# A nanobody against an archaeal HxlR-type protein

The target was an HxlR-type helix-turn-helix domain-containing protein from a Euryarchaeota archaeon, possibly one domain of a longer chain. The site comprised two helical stretches and the loop following the second. The binder was a 122-residue nanobody, numbered here sequentially rather than by an antibody scheme. All structures and binding outcomes were computed by a prediction model, and none was measured.

Target sequence: MDNLSTEVCDPRYGEVDNILEQLTKSKALHILMILDRSNRPVRFSELKDILDAPSTTVSRRLKELEDCDLIQREKDDEGRLTLYGPTEDTESLSPIMELLFDWVSVRFERNGE

Starting nanobody: QVQLVESGGGLVQAGGSLRLSCAASGSTSDIVARGWYRQAPGKQRELVAVISRNGITKYADSVEGRSTISSDNAKNTVYLQLSSLKPEDTAVYYCNAKTIDILRGFESERYWGQGTQVTVSS

Modelled complex:
């Protein structure tokens, strides 16, 4: 274990509480959804542009999500740029994220629209 | 871009049944919901039924108990089964698809078909 805090993903904390705390942080689910839907690993600048969020927020979320093994880093073909992609855990979360979108998409259907 | 083509409309006797179909083509992977609206002469367009990608449904009160929406995701097609048809169901029925583009800042768009006429005679 590093000197850096990994309290959110510490197995000694309640498993449900840990993941809920991580996923409800600003932009955390947005990042996971973007990475899950991309056909390729994504650069930091692309994530920032899609999210329209401060660099510090995106950077902190990415570090936290990586510490929880929900995302992973890799390099482009030339080894110069850091790219981000989902892990198998995030891929297994995909049906749940789709259900959230499904619920939202039906919720706003109404007459006169 | 999504294109929608309705079929199955026509003339039917009161008390009868009808099945509408709507095939989607193009970039269908972003579709999160598909559905049907209708518009009778002189009235506002109203929801009939909607179904999400994973089967969550919503029905208008006016067709409660008389309609079933279903989808065949492999064929990119949504169906509306109407039964116990009444003259009040006479309208142009429009297929609708809603997309959310996660990679473009979670932008949503709606696509509409050209409409298919359903006429219920007494």
């Amino acid at each position: 274990m590093d000197n850096l805090s990994t309290e959110v993903c510490d197995p000694r904390y309640g498993e449900v509480d840990n993941i809920l705390e991580q996923l409800t942080k600003s932009k955390a689910l947005h990042i996971l959804m973007i990475l899950d839907r991309s056909n390729r690993p994504v650069r930091f600048s692309e994530l920032k542009d899609i999210l329209d969020a401060p660099s510090t927020t995106v950077s902190r979320r990415l570090k936290e999500l990586e510490d929880c093994d929900l995302i992973q880093r890799e390099k482009d073909d030339e080894g110069r740029l850091t790219l981000y992609g989902p892990t198998e855990d995030t891929e297994s979360l995909s049906p749940i994220m789709e259900l959230l979108f499904d619920w939202v998409s039906v919720r706003f259907e109404r007459n006169g629209e | 871009q999504v294109q929608l083509v309705e079929s199955g409309g026509g003339l039917v006797q009161a008390g009868g049944s009808l099945r509408l179909s709507c095939a989607a083509s193009g970039s269908t992977s972003d579709i999160v919901a598909r559905g049907w609206y209708r518009q009778a002469p002189g009235k506002q367009r109203e929801l009939v039924a909607v179904i999400s990608r994973n089967g969550i449904t919503k029905y208008a009160d006016s067709v409660e108990g008389r309609s079933t929406i279903s989808s065949d995701n492999a064929k990119n097609t949504v169906y509306l089964q109407l039964s116990s048809l009444k003259p009040e169901d006479t309208a142009v029925y429009y297929c609708n698809a809603k997309t959310i583009d996660i990679l473009r800042g979670f932008e949503s768009e709606r696509y509409w078909g050209q409409g298919t006429q359903v006429t219920v005679s007494s």

At the start, the binder's CDR3 covered a hydrophobic patch formed by target H30, M33, I34 and F101. CDR2 lay along target D102, W103 and V106, while the framework met the loop beginning at target E109.

## Trial 1: F106I

The binder was changed by F106I, and predicted binding suffered. This CDR3 phenylalanine had rested against target H30, M33, I34 and F101; with isoleucine, the model could not place the binder reliably. A branched aliphatic side chain probably could not stand in for the broad, flat ring.

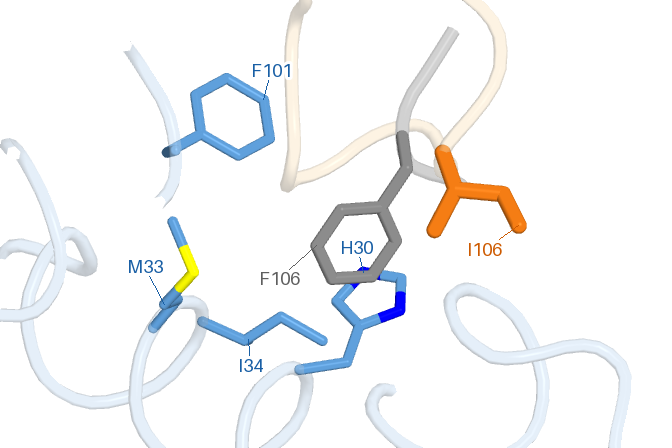
F106I beside target H30, M33, I34 and F101, with the old side chain gray, the new one orange and target residues blue. Only one of the repeated predictions is pictured each time, with dashes for its possible hydrogen bonds; the discussion ignores those that don't recur across predictions.

## Trial 2: I102W

With I102W in CDR3, affinity was expected to decrease. Isoleucine had contacted target M33, I34 and F101. Tryptophan traded I34 for R37 and made a backbone hydrogen bond to target H30, while binder N54 lost its backbone hydrogen bond to target D102. The bulky indole may have disturbed the fit beyond its own loop.

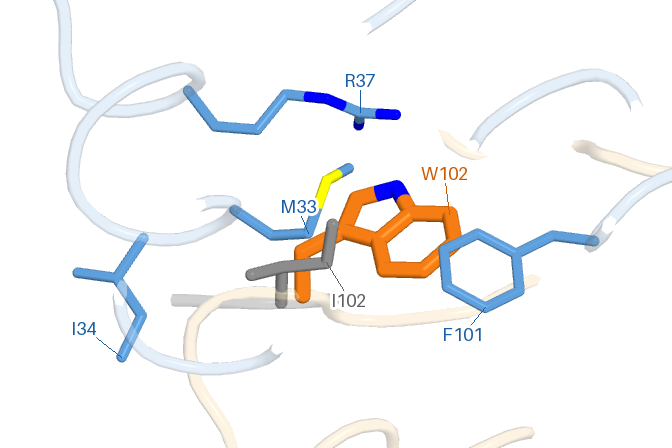
I102W with target M33, I34, R37 and F101.

## Trial 3: V32A and I102V

V32A with I102V registered a gain in predicted affinity, and both were carried forward. In CDR1, valine had leaned on target F101 and S105, whereas alanine only grazed S105. Binder V102 kept target M33 and I34 and exchanged F101 for R37. Smaller side chains may have let the surfaces settle together, but neither substitution could be credited alone.

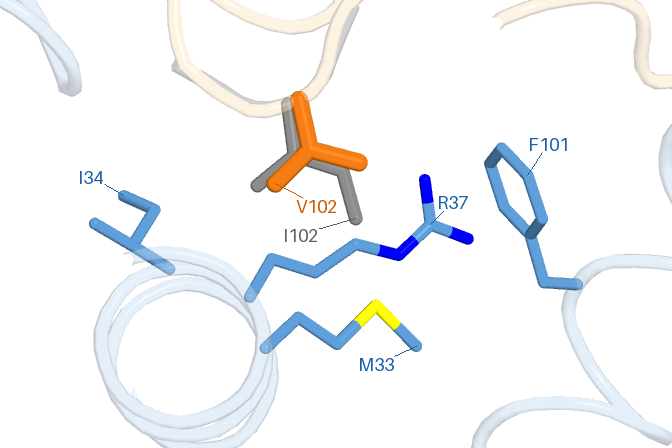
I102V with target M33, I34, R37 and F101.

## Trial 4: K98R

Introducing K98R left predicted affinity about the same, and it was not kept. The CDR3 lysine had just brushed target S105 and E109, and arginine formed a salt bridge with E109. That glutamate already had binder partners, so another perhaps added little.

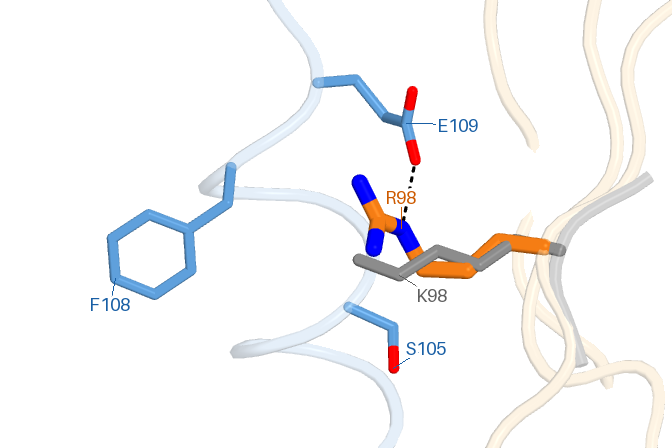
K98R with target S105, F108 and E109.

## Trial 5: T57I

T57I against the best design so far was a tie in modelled binding, so threonine stayed. Neither side chain at this CDR2 position made lasting contact with the target.

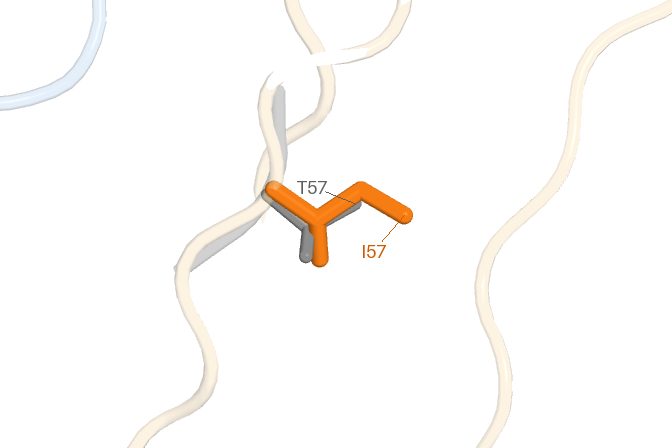
T57I, with no target residue near enough to be drawn.

## Trial 6: S52T and F106L

The binder received S52T and F106L, and predicted binding was severely impaired. The CDR2 serine had sat against target D102, and the phenylalanine against target H30, M33 and I34. The variant had no dependable binding geometry. Losing the ring was a plausible cause, given trial 1, though threonine may have contributed.

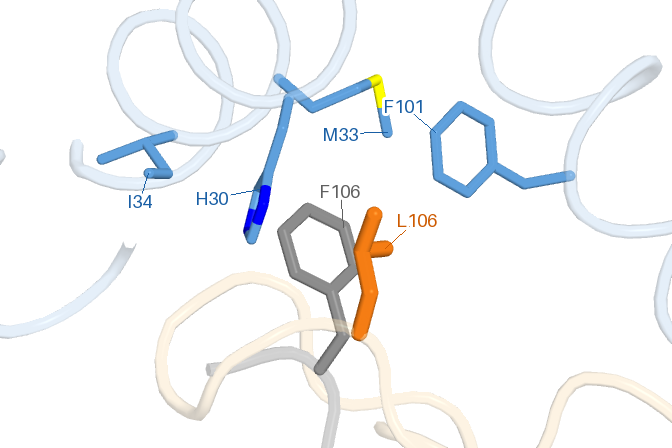
F106L with target H30, M33, I34 and F101.

## Trial 7: S52Y and I56Y

Given S52Y and I56Y, affinity was expected to fall sharply. Binder I56 had lain across target D102, W103 and V106, with binder S52 also touching D102. No convincing complex emerged. Two neighboring tyrosines may have crowded CDR2 against this helix.

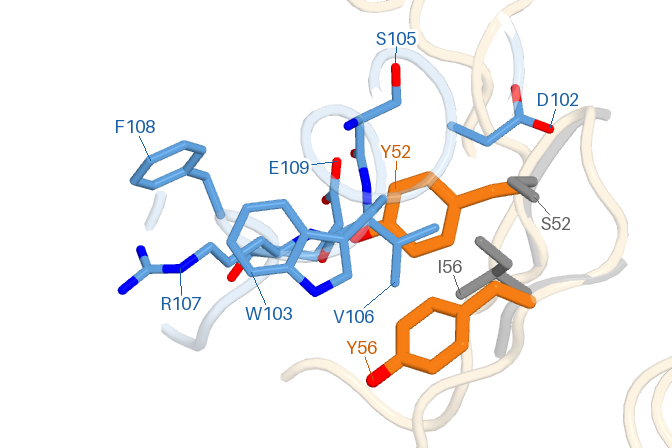
S52Y and I56Y laid onto the earlier design's pose, with target D102, W103 and S105 through E109.

## Trial 8: L103S

L103S scored as a loss of predicted affinity. The CDR3 leucine had covered target I34 and S38, while serine made only glancing contact with target I50. Binder V102 also came away from target M33, suggesting that leucine helped hold the loop on the hydrophobic patch.

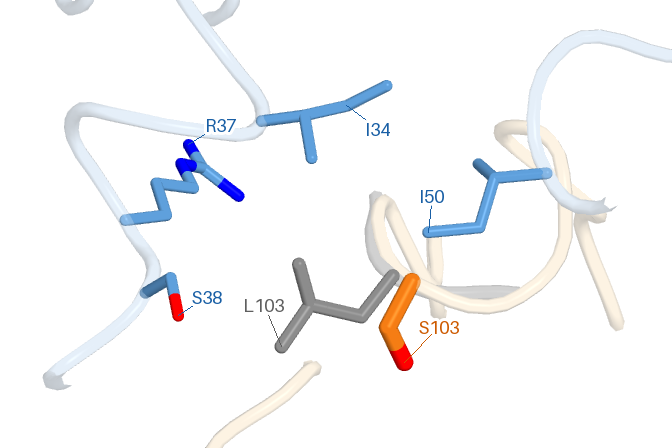
L103S with target I34, R37, S38 and I50.

## Trial 9: I51L and S52R

Introducing I51L and S52R greatly lowered predicted affinity. Binder I51 had scarcely reached target V106, and binder S52 had adjoined target D102. Arginine could in principle pair with that aspartate, but the variant's placement was too uncertain to show contacts or assign blame.

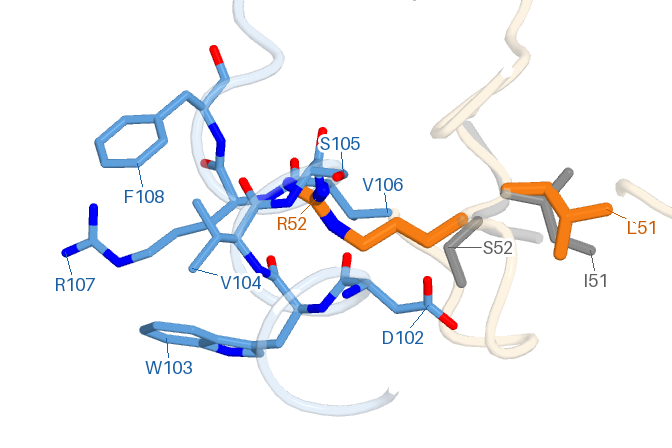
S52R and I51L laid onto the earlier design's pose, with target D102 through F108.

## Trial 10: N54T and E107K

N54T with E107K drew level with the best design so far in predicted binding, and neither was adopted. Like asparagine, the CDR2 threonine contacted target D102 and hydrogen-bonded to it through backbone and side chain. The charge reversal in CDR3 involved no persistent target contact before or after.

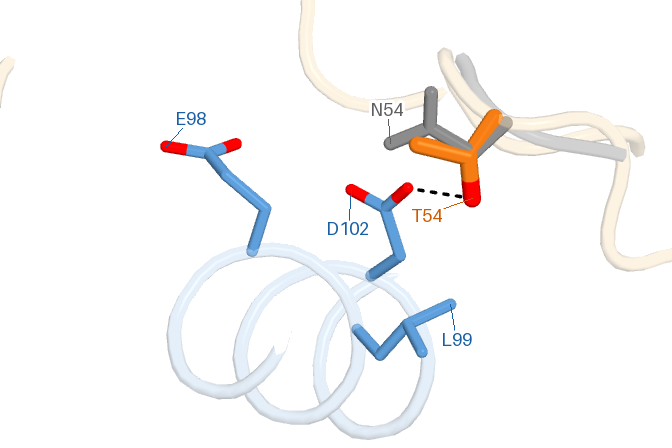
N54T with target E98, L99 and D102.

## Trial 11: S52Y and K58W

The binder was changed by S52Y and K58W, with no net effect on predicted binding, and the pair was dropped. Tyrosine extended beyond target D102 to L99, W103 and V106, and hydrogen-bonded to target R110. Tryptophan lay against that same arginine, giving up lysine's hydrogen bonds to the backbone of target R107 and E109.

The binder shifted, gaining contacts through its A32, L47 and R53. However, its Y37 and V50 lost their interactions with target E109, and its N54 lost the backbone bond to target D102. Gains and losses apparently cancelled.

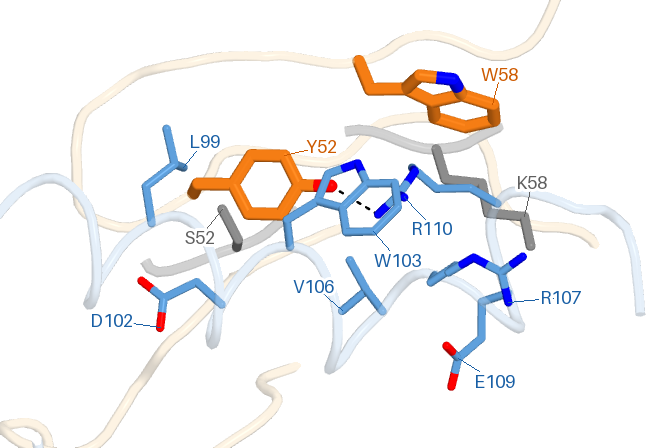
S52Y and K58W with target L99, D102, W103, V106, R107, E109 and R110.

## Trial 12: S52Y and F106S

With S52Y and F106S, affinity was expected to drop steeply. The model found no trustworthy arrangement to replace the old contacts, binder S52 with target D102 and binder F106 with target H30, M33 and I34. Since the tyrosine had been tolerated alongside K58W, loss of the phenylalanine was the likelier cause.

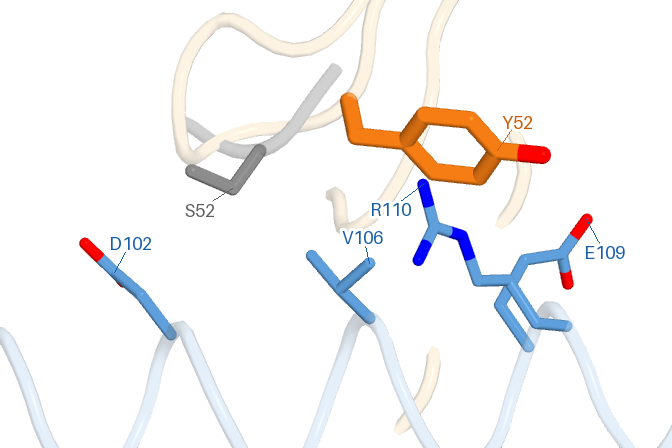
S52Y with target D102, V106, E109 and R110.

## Trial 13: A33V

A33V registered higher predicted affinity and joined the best design so far. The CDR1 alanine had hardly met target S105, whereas valine fitted against S105, V106 and E109, probably filling a small gap. Contacts also spread along the target's tail, with binder Y37 and R110 reaching E113 and binder Q44 reaching G112.

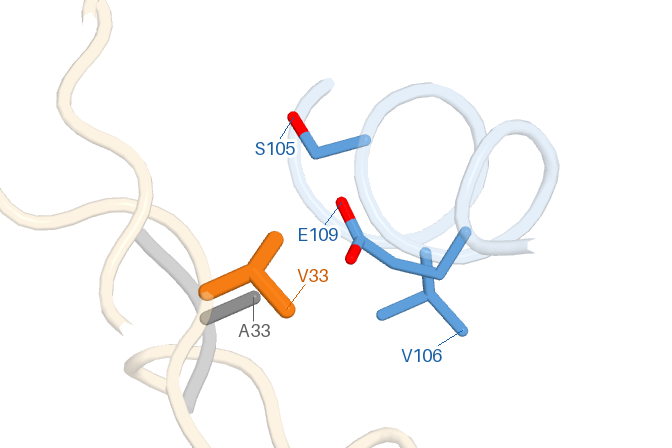
A33V with target S105, V106 and E109.

## Trial 14: L103Y and F106I

Introducing L103Y and F106I cut predicted affinity heavily. Tyrosine abandoned leucine's contact with target I34 and hydrogen-bonded to target R40. Isoleucine held none of phenylalanine's contacts with target H30, M33, I34 and F101. Binder K98 gained a hydrogen bond to the backbone of target S105, but the polar additions seemingly could not repay the lost hydrophobic packing.

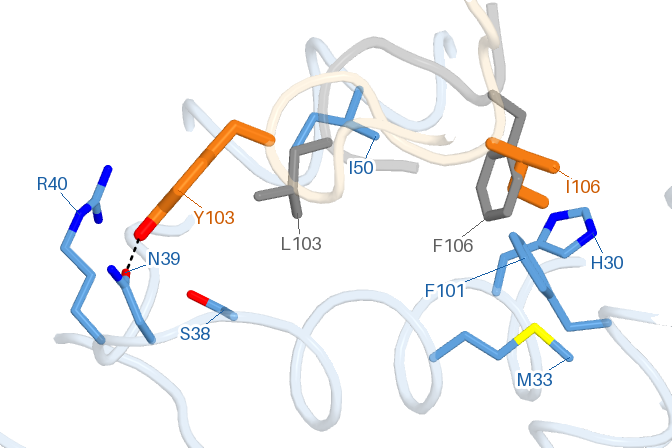
L103Y and F106I with target H30, M33, S38, N39, R40, I50 and F101.

## Trial 15: A32Y and V50I

For A32Y with V50I, modelled binding favored the best design so far. Tyrosine kept alanine's contact with target F101 and hydrogen-bonded to target R37, while the CDR2 isoleucine added target V106 to valine's contact with E109. Yet binder V33 lost target V106 and E109, and binder Q44 lost target G112. The extra bulk may have pried these contacts apart.

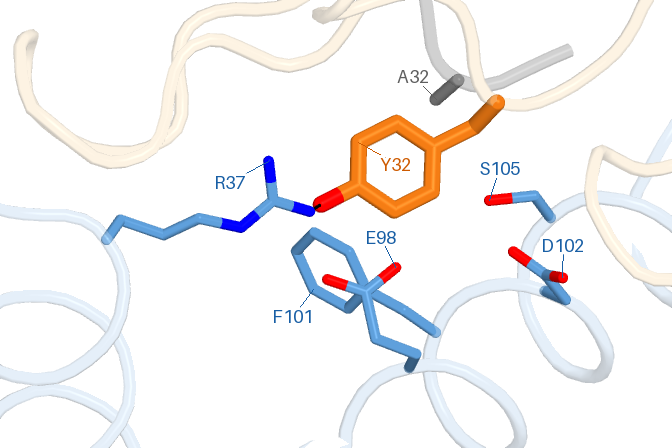
A32Y with target R37, E98, F101, D102 and S105.

## Trial 16: D30N and R53P

The binder received D30N and R53P, predicted binding was enhanced, and both were retained. Binder position 30 had no stable target contact either way. The CDR2 arginine had formed a salt bridge with target E98 but sat near the positive target R37; proline only skimmed target D102. Relief of repulsion or a stiffer loop could explain the gain, although D30N was not tested separately.

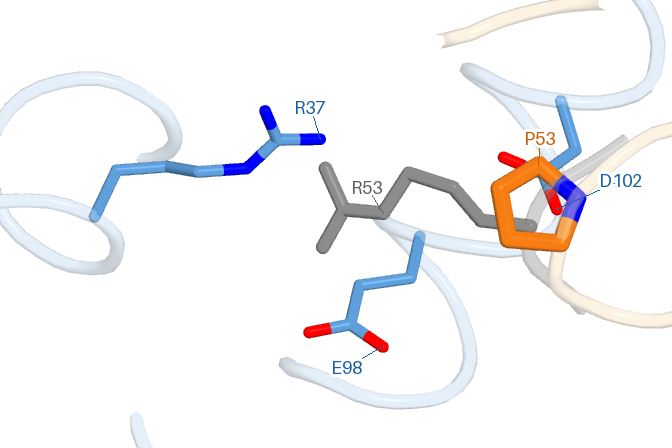
R53P with target R37, E98 and D102.

## Trial 17: L103Y and F106Y

Given L103Y and F106Y, affinity was expected to decrease. Binder Y103 kept target I34 and hydrogen-bonded to the side chain and backbone of target S38. Binder Y106 preserved contact with target H30 and F101, and binder V102 gained a backbone hydrogen bond to H30. These contacts did not explain the decline.

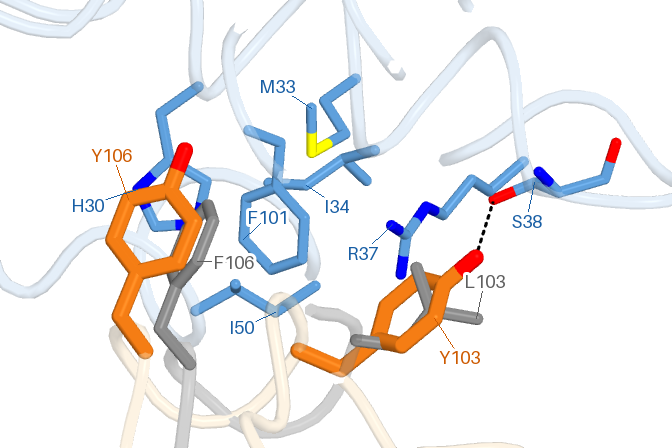
L103Y and F106Y with target H30, M33, I34, R37, S38, I50 and F101.

## What the target wants from a binder

The best design overall came from trial 16 and carried D30N, V32A, A33V, R53P and I102V. Its interface was modelled confidently, and its predicted binding was far better than the starting nanobody's.

Final sequence: QVQLVESGGGLVQAGGSLRLSCAASGSTSNIAVRGWYRQAPGKQRELVAVISPNGITKYADSVEGRSTISSDNAKNTVYLQLSSLKPEDTAVYYCNAKTIDVLRGFESERYWGQGTQVTVSS

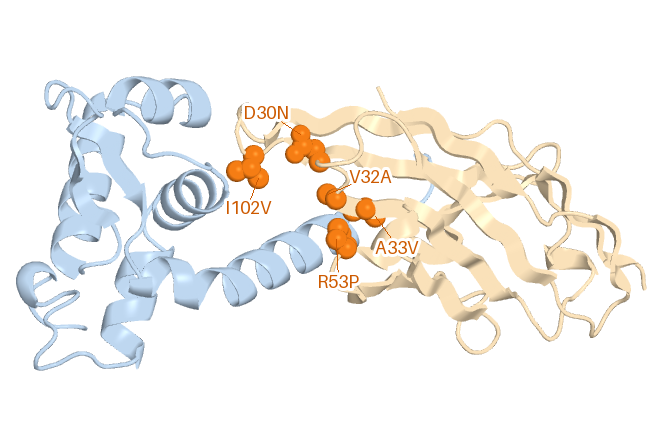
The whole final complex, with the target pale blue, the binder pale orange and side chains that differ from the start as orange spheres.

On the patch of target H30, M33, I34 and F101, the predictions favored phenylalanine at binder position 106, leucine at 103 and a compact hydrophobic residue at 102. Every variant that replaced F106 or L103 fared worse, although most carried a second substitution.

Along the helix bearing target D102, S105 and V106, they favored a close fit: alanine at binder position 32, valine at 33, isoleucine at 56, and small polar residues at 52 and 54 to hydrogen-bond with the aspartate. Proline at 53 was preferred to arginine near target R37, at least alongside D30N.

At the target's tail, the favored design kept binder Y37 and R110 paired with target E109, binder K58 bonded to the target backbone, and the framework against target N111 through E113. The predictions argued against bulk at binder position 102, against enlarging 32 and 50 together, and against trading hydrophobic packing for extra hydrogen bonds.